Designing a nanobody against ribosomal protein uS15

An arginine, long, flexible and positively charged at its tip, stands on a helix of small ribosomal subunit protein uS15 with a second arginine right beside it. More arginines lie nearby, around a nonpolar stretch of leucine and valine. This surface is our target, and the binder is a nanobody of 116 residues.

The target sequence: MSITAERKTELIQEYATKPNDTGSPEVQVAILSERIANLTEHFKDHGKDNHSRRGLLKLVSTRRRLLDYVKTVDDARYKALIEKLGLRR

The starting nanobody: EVQLQASGGGLVQAGGSLRLSCAASRSISSMLAMGWYRQAPGKQRELVASIFRDGGTNYPDSVKGRFAISRDNAENTVYLQMNSLKPEDTAVYYCNTIDENFEDFWGQGTQVTVSS

Predicted structure:
């Protein structure tokens, strides 16, 4: 359900916009996307847990807010980010 | 890409009912979740109802017992039945979906106005 430290480090390194970037919207969205995928796998095993459902919706909503923020400040960054994440629209 | 079209909003007296519809451009049977959100002026968008692929539903306390979400996979449409409407339910209502690839798609809003 959670993300391992090793996986988080990989995502930070992959999505960093500059050296030592651990908190940019790009990094945050990448970490959220991994957490969403992990939580969805939990549903396959425990699919009727209302807390996990609320958790999924909250993670997706948070990711949407960050993506919308990026789109508002720099449309080119937004397009690059969604392409890299595989969120083709 | 999923296109979502919300409709059914309008003006209604307090205590009345409305049914919102959200038509999807693709099959909804494989979607992980579908939901309705609302946003009143000056407020953050909030969840109103969600329905998961296995049929599970979720509602905040503010609408529980008054609102019901349902879906029709054959028509690729999600509904929100709103009963016992109150002026504080006045907002723009948005539908969304989370597809099997964990992508979220949002429809245009439909205005619901509840007069006292």
């Amino acid at each position: 359900m959670s993300i391992t430290a090793e996986r988080k480090t990989e995502l930070i390194q992959e999505y960093a916009t500059k050296p030592n970037d651990t908190g940019s919207p790009e990094v945050q969205v990448a970490i959220l996307s991994e957490r969403i995928a992990n939580l969805t796998e939990h549903f396959k095993d425990h699919g009727k847990d209302n807390h996990s459902r609320r958790g999924l919706l909250k993670l997706v909503s948070t990711r949407r807010r960050l993506l919308d923020y990026v789109k508002t400040v720099d449309d080119a960054r937004y397009k690059a980010l969604i392409e890299k994440l595989g969120l083709r629209r | 890409e999923v296109q979502l079209q919300a409709s059914g909003g309008g003006l209604v007296q307090a205590g009345g009912s409305l049914r919102l519809s959200c038509a999807a451009s693709r099959s909804i049977s494989s979607m992980l979740a579908m939901g309705w959100y609302r946003q009143a002026p000056g407020k953050q968008r909030e969840l109103v109802a969600s329905i998961f692929r296995d049929g599970g539903t979720n509602y905040p306390d503010s609408v529980k017992g008054r609102f019901a979400i349902s879906r029709d996979n054959a028509e690729n449409t999600v509904y929100l039945q709103m009963n016992s409407l109150k002026p504080e339910d006045t907002a723009v209502y948005y539908c969304n979906t989370i597809d099997e690839n964990f992508e979220d798609f949002w429809g245009q809003g439909t205005q619901v106005t509840v007069s006292s």

Every structure here is computed rather than measured, as is every verdict on whether a swap helps, harms or preserves binding. Residues are numbered sequentially along each chain, without an antibody numbering scheme.

At the start, the binder's CDR2 loop lays F52 against target F43, R53, L56 and L57, pairs D54 with target R53, and hydrogen-bonds through N58 to target R54. In its CDR3 loop, I98 rests on target V60, F102 on target I36, A37 and T40, and E103 on target L87, while D104 forms salt bridges with target R63 and R64. Each candidate is made from the best design so far, the parent, and is compared with it.

What happens if we make I98->L and F105->D together in CDR3? Predicted binding is improved, and this candidate becomes the parent. The leucine keeps isoleucine's contact with target V60 and also reaches L56. Binder position 105, which had no lasting partner, now forms a salt bridge with target R88, as does binder D99. Some contacts with target R54, L56 and L57 are lost elsewhere. Either the leucine's fit or the new charge pairing could explain the gain.

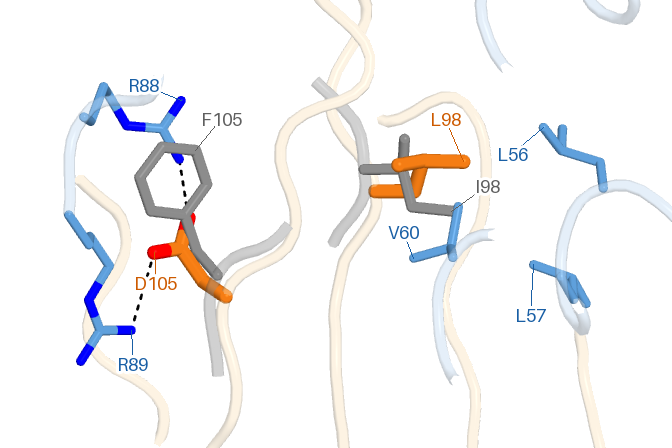
The I98->L and F105->D swaps, with old side chains in gray, new ones in orange, and target L56, L57, V60, R88 and R89 in blue. These views use one predicted model apiece and draw its polar contacts as dashes; some don't hold up in repeat predictions, and the text doesn't count them.

How about F52->I in CDR2 with E103->L in CDR3? Predicted affinity decreases sharply. In the parent, binder F52 lies against target F43, R53 and L57, and binder E103 holds target R88 by a salt bridge and a hydrogen bond to its backbone. The candidate has no reliable placement on the target, so we cannot tell whether losing the ring or the charge matters more.

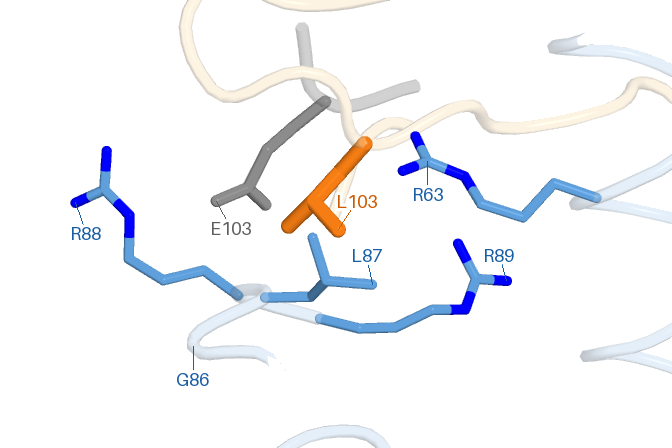
The E103->L swap beside target R63, L87, R88 and R89.

What if N58->D adds a negative charge to CDR2 while D105->L removes one from CDR3? This candidate is predicted to bind worse. Binder D58 gains a salt bridge to target R54, but binder positions 99, 103 and 105 all lose theirs to target R88. Binder K64 also ends up near target R54, positive against positive. The new pairing may simply fail to cover these costs.

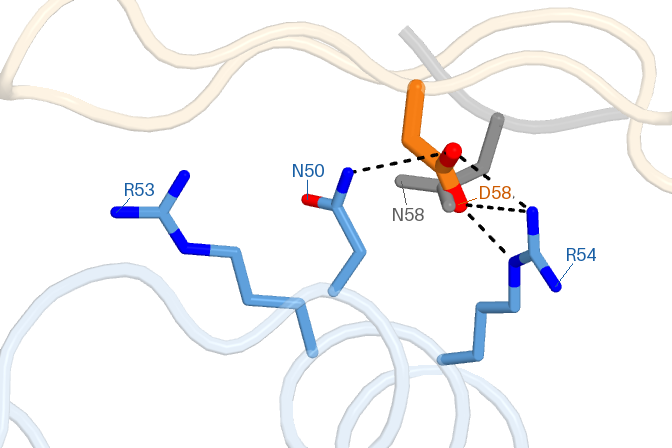
The N58->D swap with target N50, R53 and R54.

What does D54->Y do on its own? Predicted binding is much weaker, and the complex can no longer be modelled with confidence. The CDR2 aspartate formed a salt bridge with target R53. Tyrosine is neutral and far larger, so the likely cause is the lost charge, the added bulk, or both.

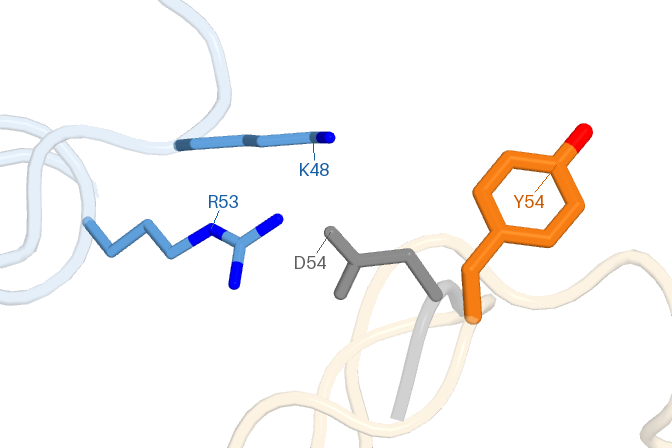
The D54->Y swap laid onto the parent's pose, near target K48 and R53.

And D104->L, in CDR3? It is predicted to diminish binding greatly. The aspartate sat against target V60 and R64 while pairing with both R63 and R64, and with leucine no dependable arrangement emerges. Leucine has a similar branched shape but no charge, which suggests that nonpolar contact cannot replace those salt bridges.

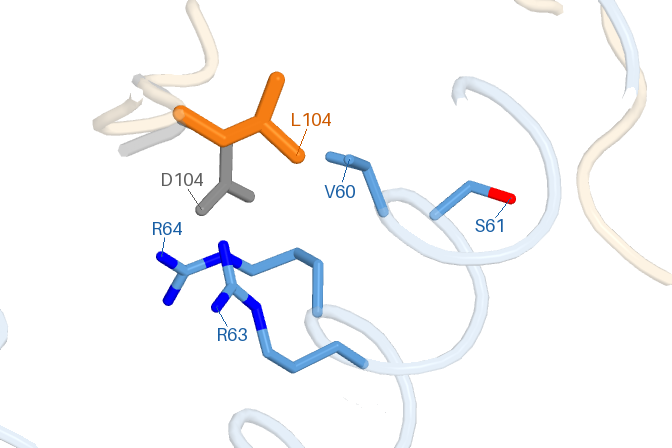
The D104->L swap on the parent's pose, among target V60, S61, R63 and R64.

What should we expect from N58->L together with the charge reversal E103->K? Predicted affinity increases, and both swaps are carried forward. The asparagine touched only target R54, whereas the leucine spreads across N50, R53 and R54, plausibly because arginine has a nonpolar stem beneath its charged tip. Binder K103 stays against target L87 but lets go of R88, and binder D99 and D105 lose their salt bridges to R88 as well. Those bridges therefore look dispensable in this setting, although neither swap can be credited alone.

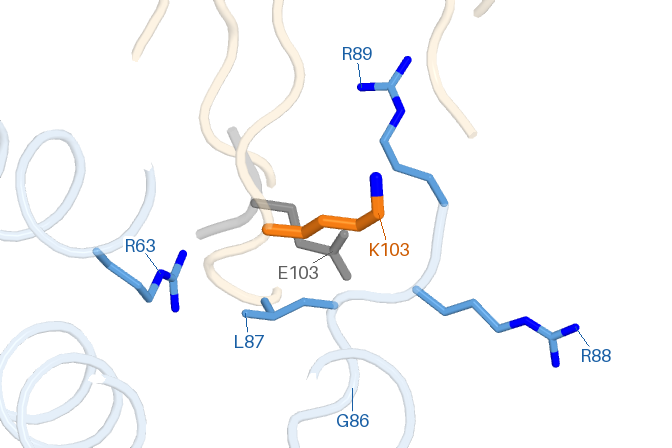
The E103->K swap beside target R63, L87, R88 and R89.

How does this new parent respond to D104->Y? Predicted binding is greatly reduced, with no trustworthy model of the complex. An aromatic ring can stack against arginine in other settings, but here it apparently cannot stand in for a carboxylate paired with target R63 and R64.

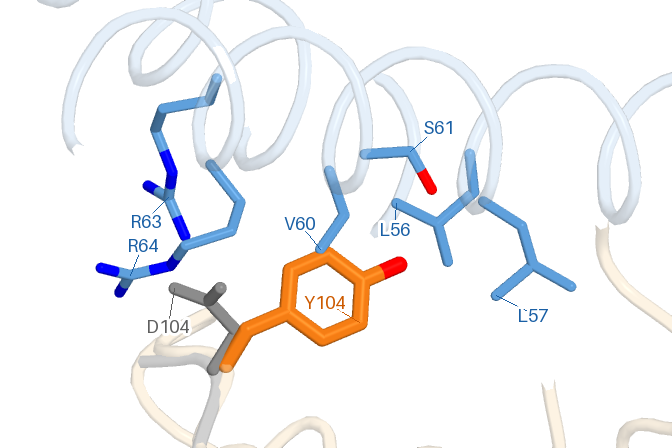
The D104->Y swap overlaid on the parent's pose, with target L57, V60, R63 and R64.

What about D104->N, accompanied by Y59->H in CDR2? The candidate is predicted to bind far worse, and its position on the target becomes uncertain. Asparagine keeps nearly the size and shape of aspartate but offers target R63 and R64 no charge. Binder Y59 had no persistent target contact, so suspicion falls on position 104, though the histidine could affect the nanobody itself.

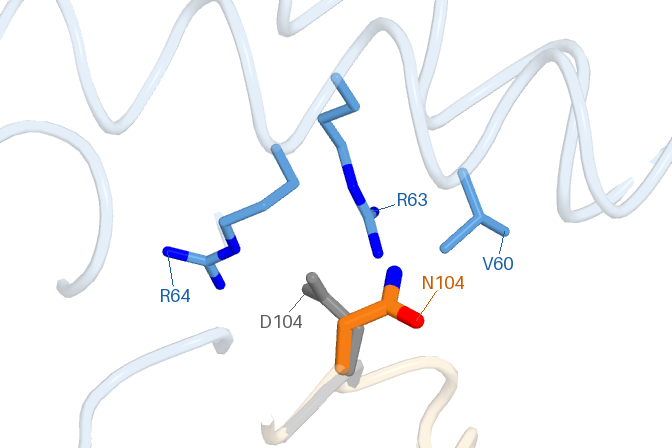
The D104->N swap on the parent's pose, facing target V60, R63 and R64.

What follows from D54->N and D104->T, two small polar replacements? Predicted affinity falls steeply, and no convincing bound arrangement is found. The swaps remove the charged partners of target R53 in one loop and of target R63 and R64 in the other. Both new side chains can form hydrogen bonds, but that seems to be insufficient.

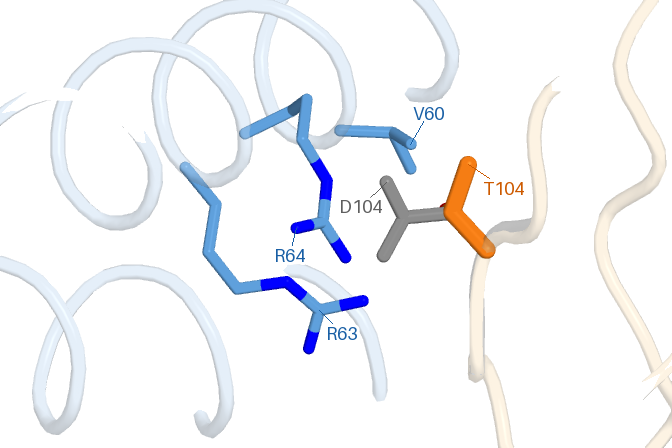
The D104->T swap placed on the parent's pose, near target V60, R63 and R64.

Where do two tryptophans, F52->W and D104->W, take us? To much weaker predicted binding. Binder W52 keeps the contacts with target R53 and L57 and adds L56, while binder W104 lies on target L57, V60 and R64 without the old salt bridges. The nanobody shifts, and its L98 comes away from target L56 and V60. The large rings find surfaces to touch, seemingly at the expense of more useful interactions.

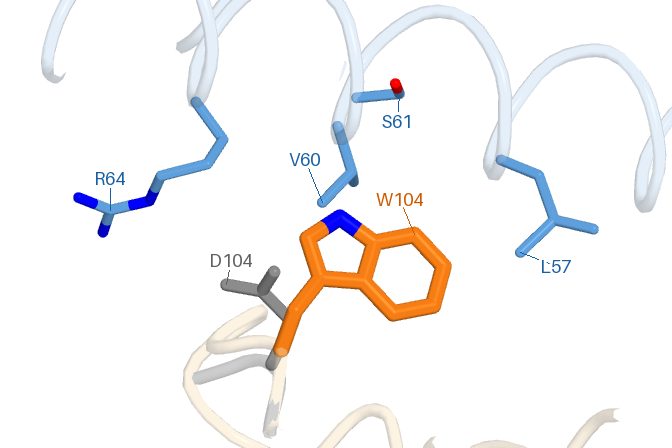
The D104->W swap with target L57, V60, S61 and R64, the parent laid onto the candidate's pose.

What do F52->R and G56->I do within CDR2? Together they are predicted to diminish binding severely. In the parent, F52 rests on target R53 and L57, and G56 only grazes R53. The candidate cannot be placed with any certainty. A positive charge beside target R53 may be repelled, and isoleucine may crowd a spot where glycine needed no room.

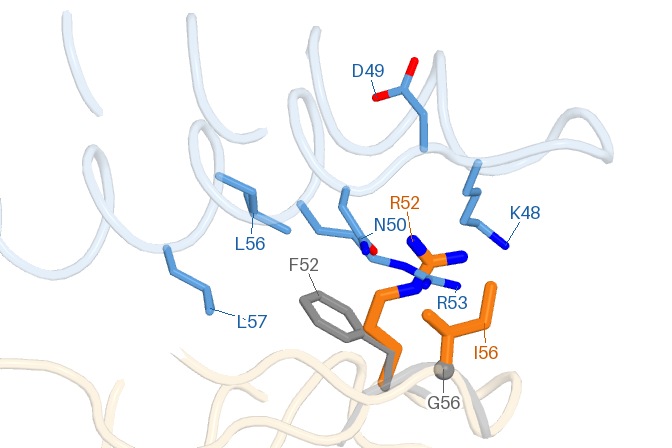
The F52->R and G56->I swaps on the parent's pose, near target N50, R53, L56 and L57.

And if the pair is G56->A and L58->Y? Predicted binding is reduced. The alanine makes fuller contact with target R53, the tyrosine hydrogen-bonds to target R54, and binder K103 gains a hydrogen bond to the backbone of target R88. However, tyrosine gives up leucine's contacts with target N50 and R53. That loss, or the loss of glycine's backbone freedom, may outweigh the additions.

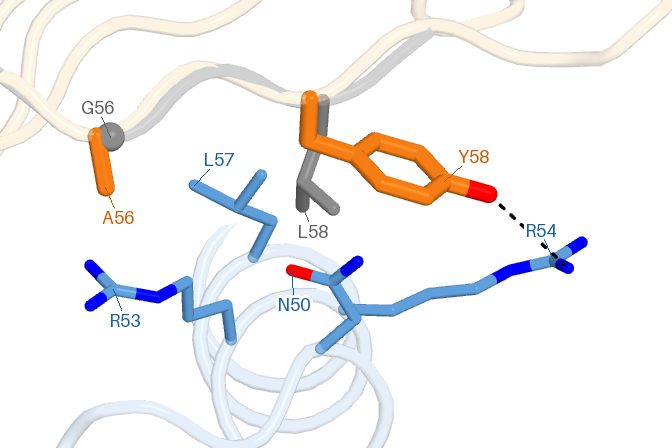
The L58->Y and G56->A swaps against target N50, R53, R54 and L57.

How does a flexible side chain fare, with D104->M? It is predicted to bind far worse. Methionine still touches target V60, but the salt bridges to R63 and R64 are gone. Binder F102 also loses target A37, and binder K103 loses target L87. Since this swap comes alone and keeps the valine contact, it is good evidence that the aspartate's charge is what counts.

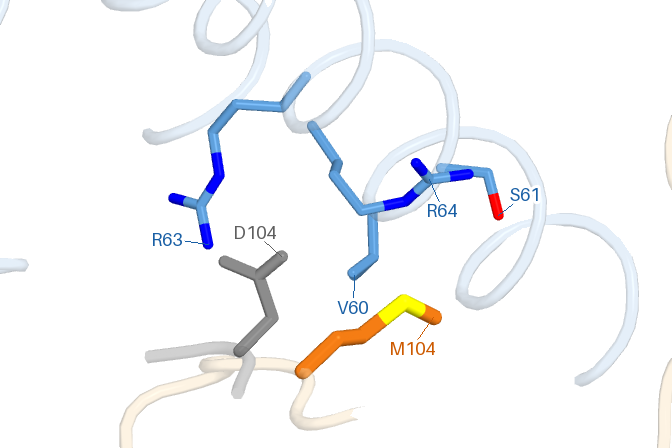
The D104->M swap among target V60, S61, R63 and R64.

What comes of trimming two CDR2 side chains with F52->I and L58->G? Predicted binding is weaker. The nanobody is modelled in a different pose, with I52 on target P25, Y69 and V73, and G58 just brushing target T72 and V73. Both positions have left the patch around target R53, which suggests that the larger side chains helped to hold the loop there.

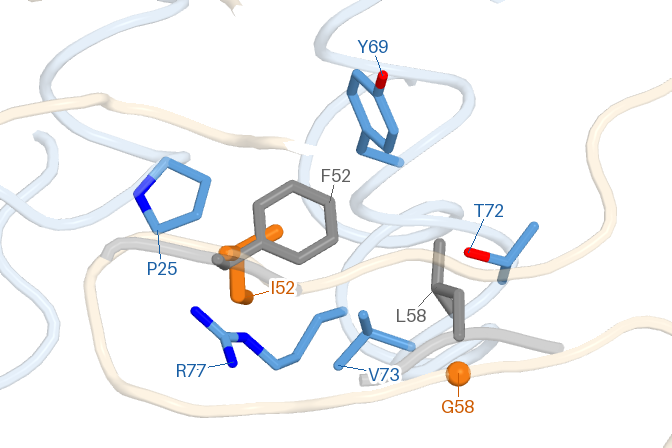
The F52->I and L58->G swaps near target P25, Y69, T72 and V73, the parent laid onto the candidate's pose.

What happens when F102->Q replaces a CDR3 ring with an amide? The swap is predicted to boost binding, and this candidate becomes the parent. Glutamine touches the same target residues, I36, A37 and T40, and keeps the hydrogen bond from its backbone to target R63. The contacts do not explain the gain, though a polar side chain might be more comfortable if this spot is partly exposed to water.

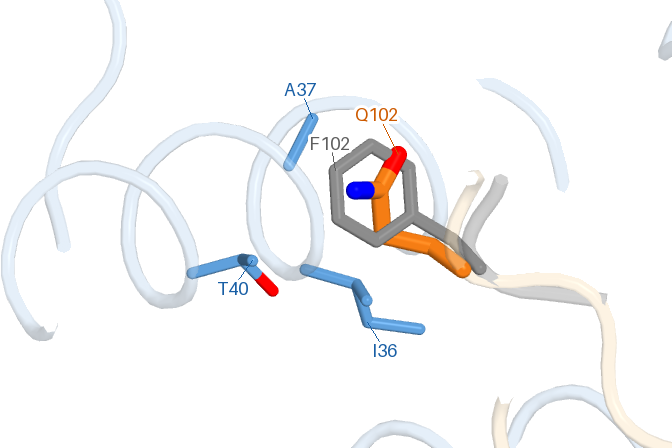
The F102->Q swap against target I36, A37 and T40.

What if L58->N and Q102->F restore two starting residues? Predicted affinity decreases. The asparagine touches target N50 and R54 but lacks leucine's contact with R53, while phenylalanine makes the same contacts as glutamine. We have just seen glutamine favored at binder position 102, so that reversal could account for the drop without any help from position 58.

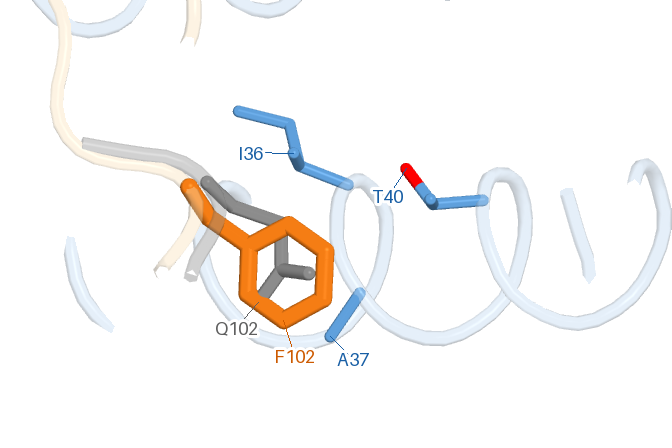
The Q102->F swap against target I36, A37 and T40.

What does moving a side-chain branch do, as in L58->I? Predicted binding is essentially unchanged, and the parent keeps its leucine. Isoleucine stays on target R53 and R54 but loses N50, while the backbone of binder Y59 gains a hydrogen bond to target R54. Either aliphatic side chain seems to suit these two arginines.

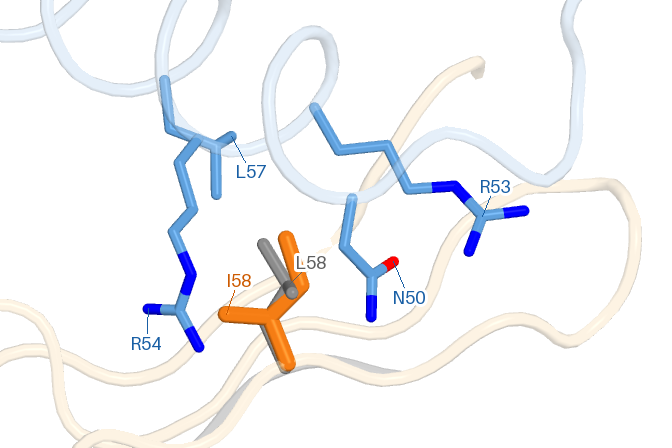
The L58->I swap beside target N50, R53, R54 and L57.

How do two added hydroxyl groups fare, with F52->Y and G56->S? Predicted binding is much reduced. The tyrosine touches target F43 and R53 and hydrogen-bonds to the R53 backbone, but loses phenylalanine's contact with L57. The serine also hydrogen-bonds to target R53, which glycine scarcely reached. These contacts do not readily explain so large a drop; one possibility is that burying the hydroxyls costs more than their new bonds repay.

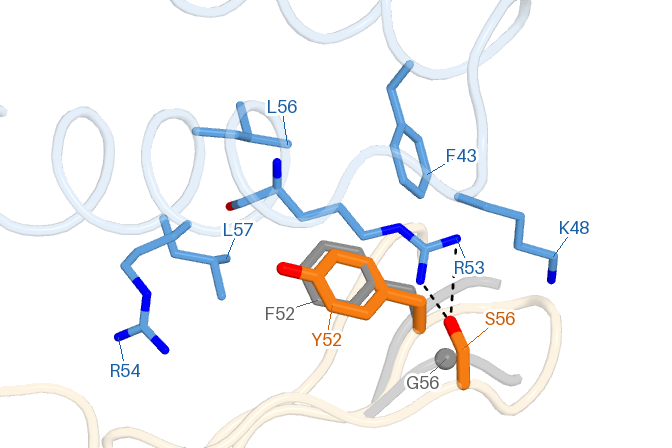
The F52->Y and G56->S swaps with target F43, R53, L56 and L57.

The best design overall is the one produced by F102->Q, which also carries N58->L, I98->L, E103->K and F105->D. It is predicted to bind far better than the starting nanobody, and its interface is modelled with confidence.

Its sequence: EVQLQASGGGLVQAGGSLRLSCAASRSISSMLAMGWYRQAPGKQRELVASIFRDGGTLYPDSVKGRFAISRDNAENTVYLQMNSLKPEDTAVYYCNTLDENQKDDWGQGTQVTVSS

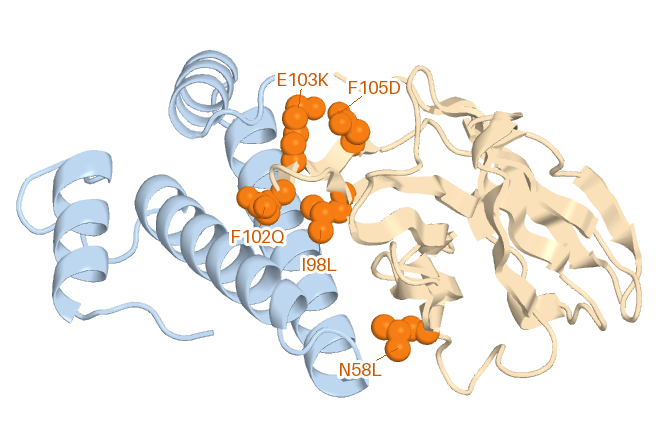
The whole final complex, with the target in pale blue, the binder in pale orange, and side chains that differ from the start as orange spheres.

So what does this target want from a binder? Above all, the predictions favor aspartate at binder position 104, facing target R63 and R64, and at position 54, facing target R53. Every candidate that replaces either with a neutral residue is predicted to bind far worse. Yet they do not call for an acid opposite every arginine, since the best design has no salt bridge to target R54 or R88.

Around those charge pairs, the predictions favor nonpolar side chains: phenylalanine at binder position 52 on target R53 and L57, leucine or isoleucine at 58 along target R53 and R54, and leucine at 98 on target L56 and V60. These preferences rest mostly on paired swaps and are less certain. At binder position 102, against target I36, A37 and T40, a single swap favors glutamine over phenylalanine.

What the predictions advise against is neutralizing either of those aspartates, disturbing the snug group of binder F52, G56 and L58 with very different side chains, and assuming that an extra hydrogen bond or a larger ring must help.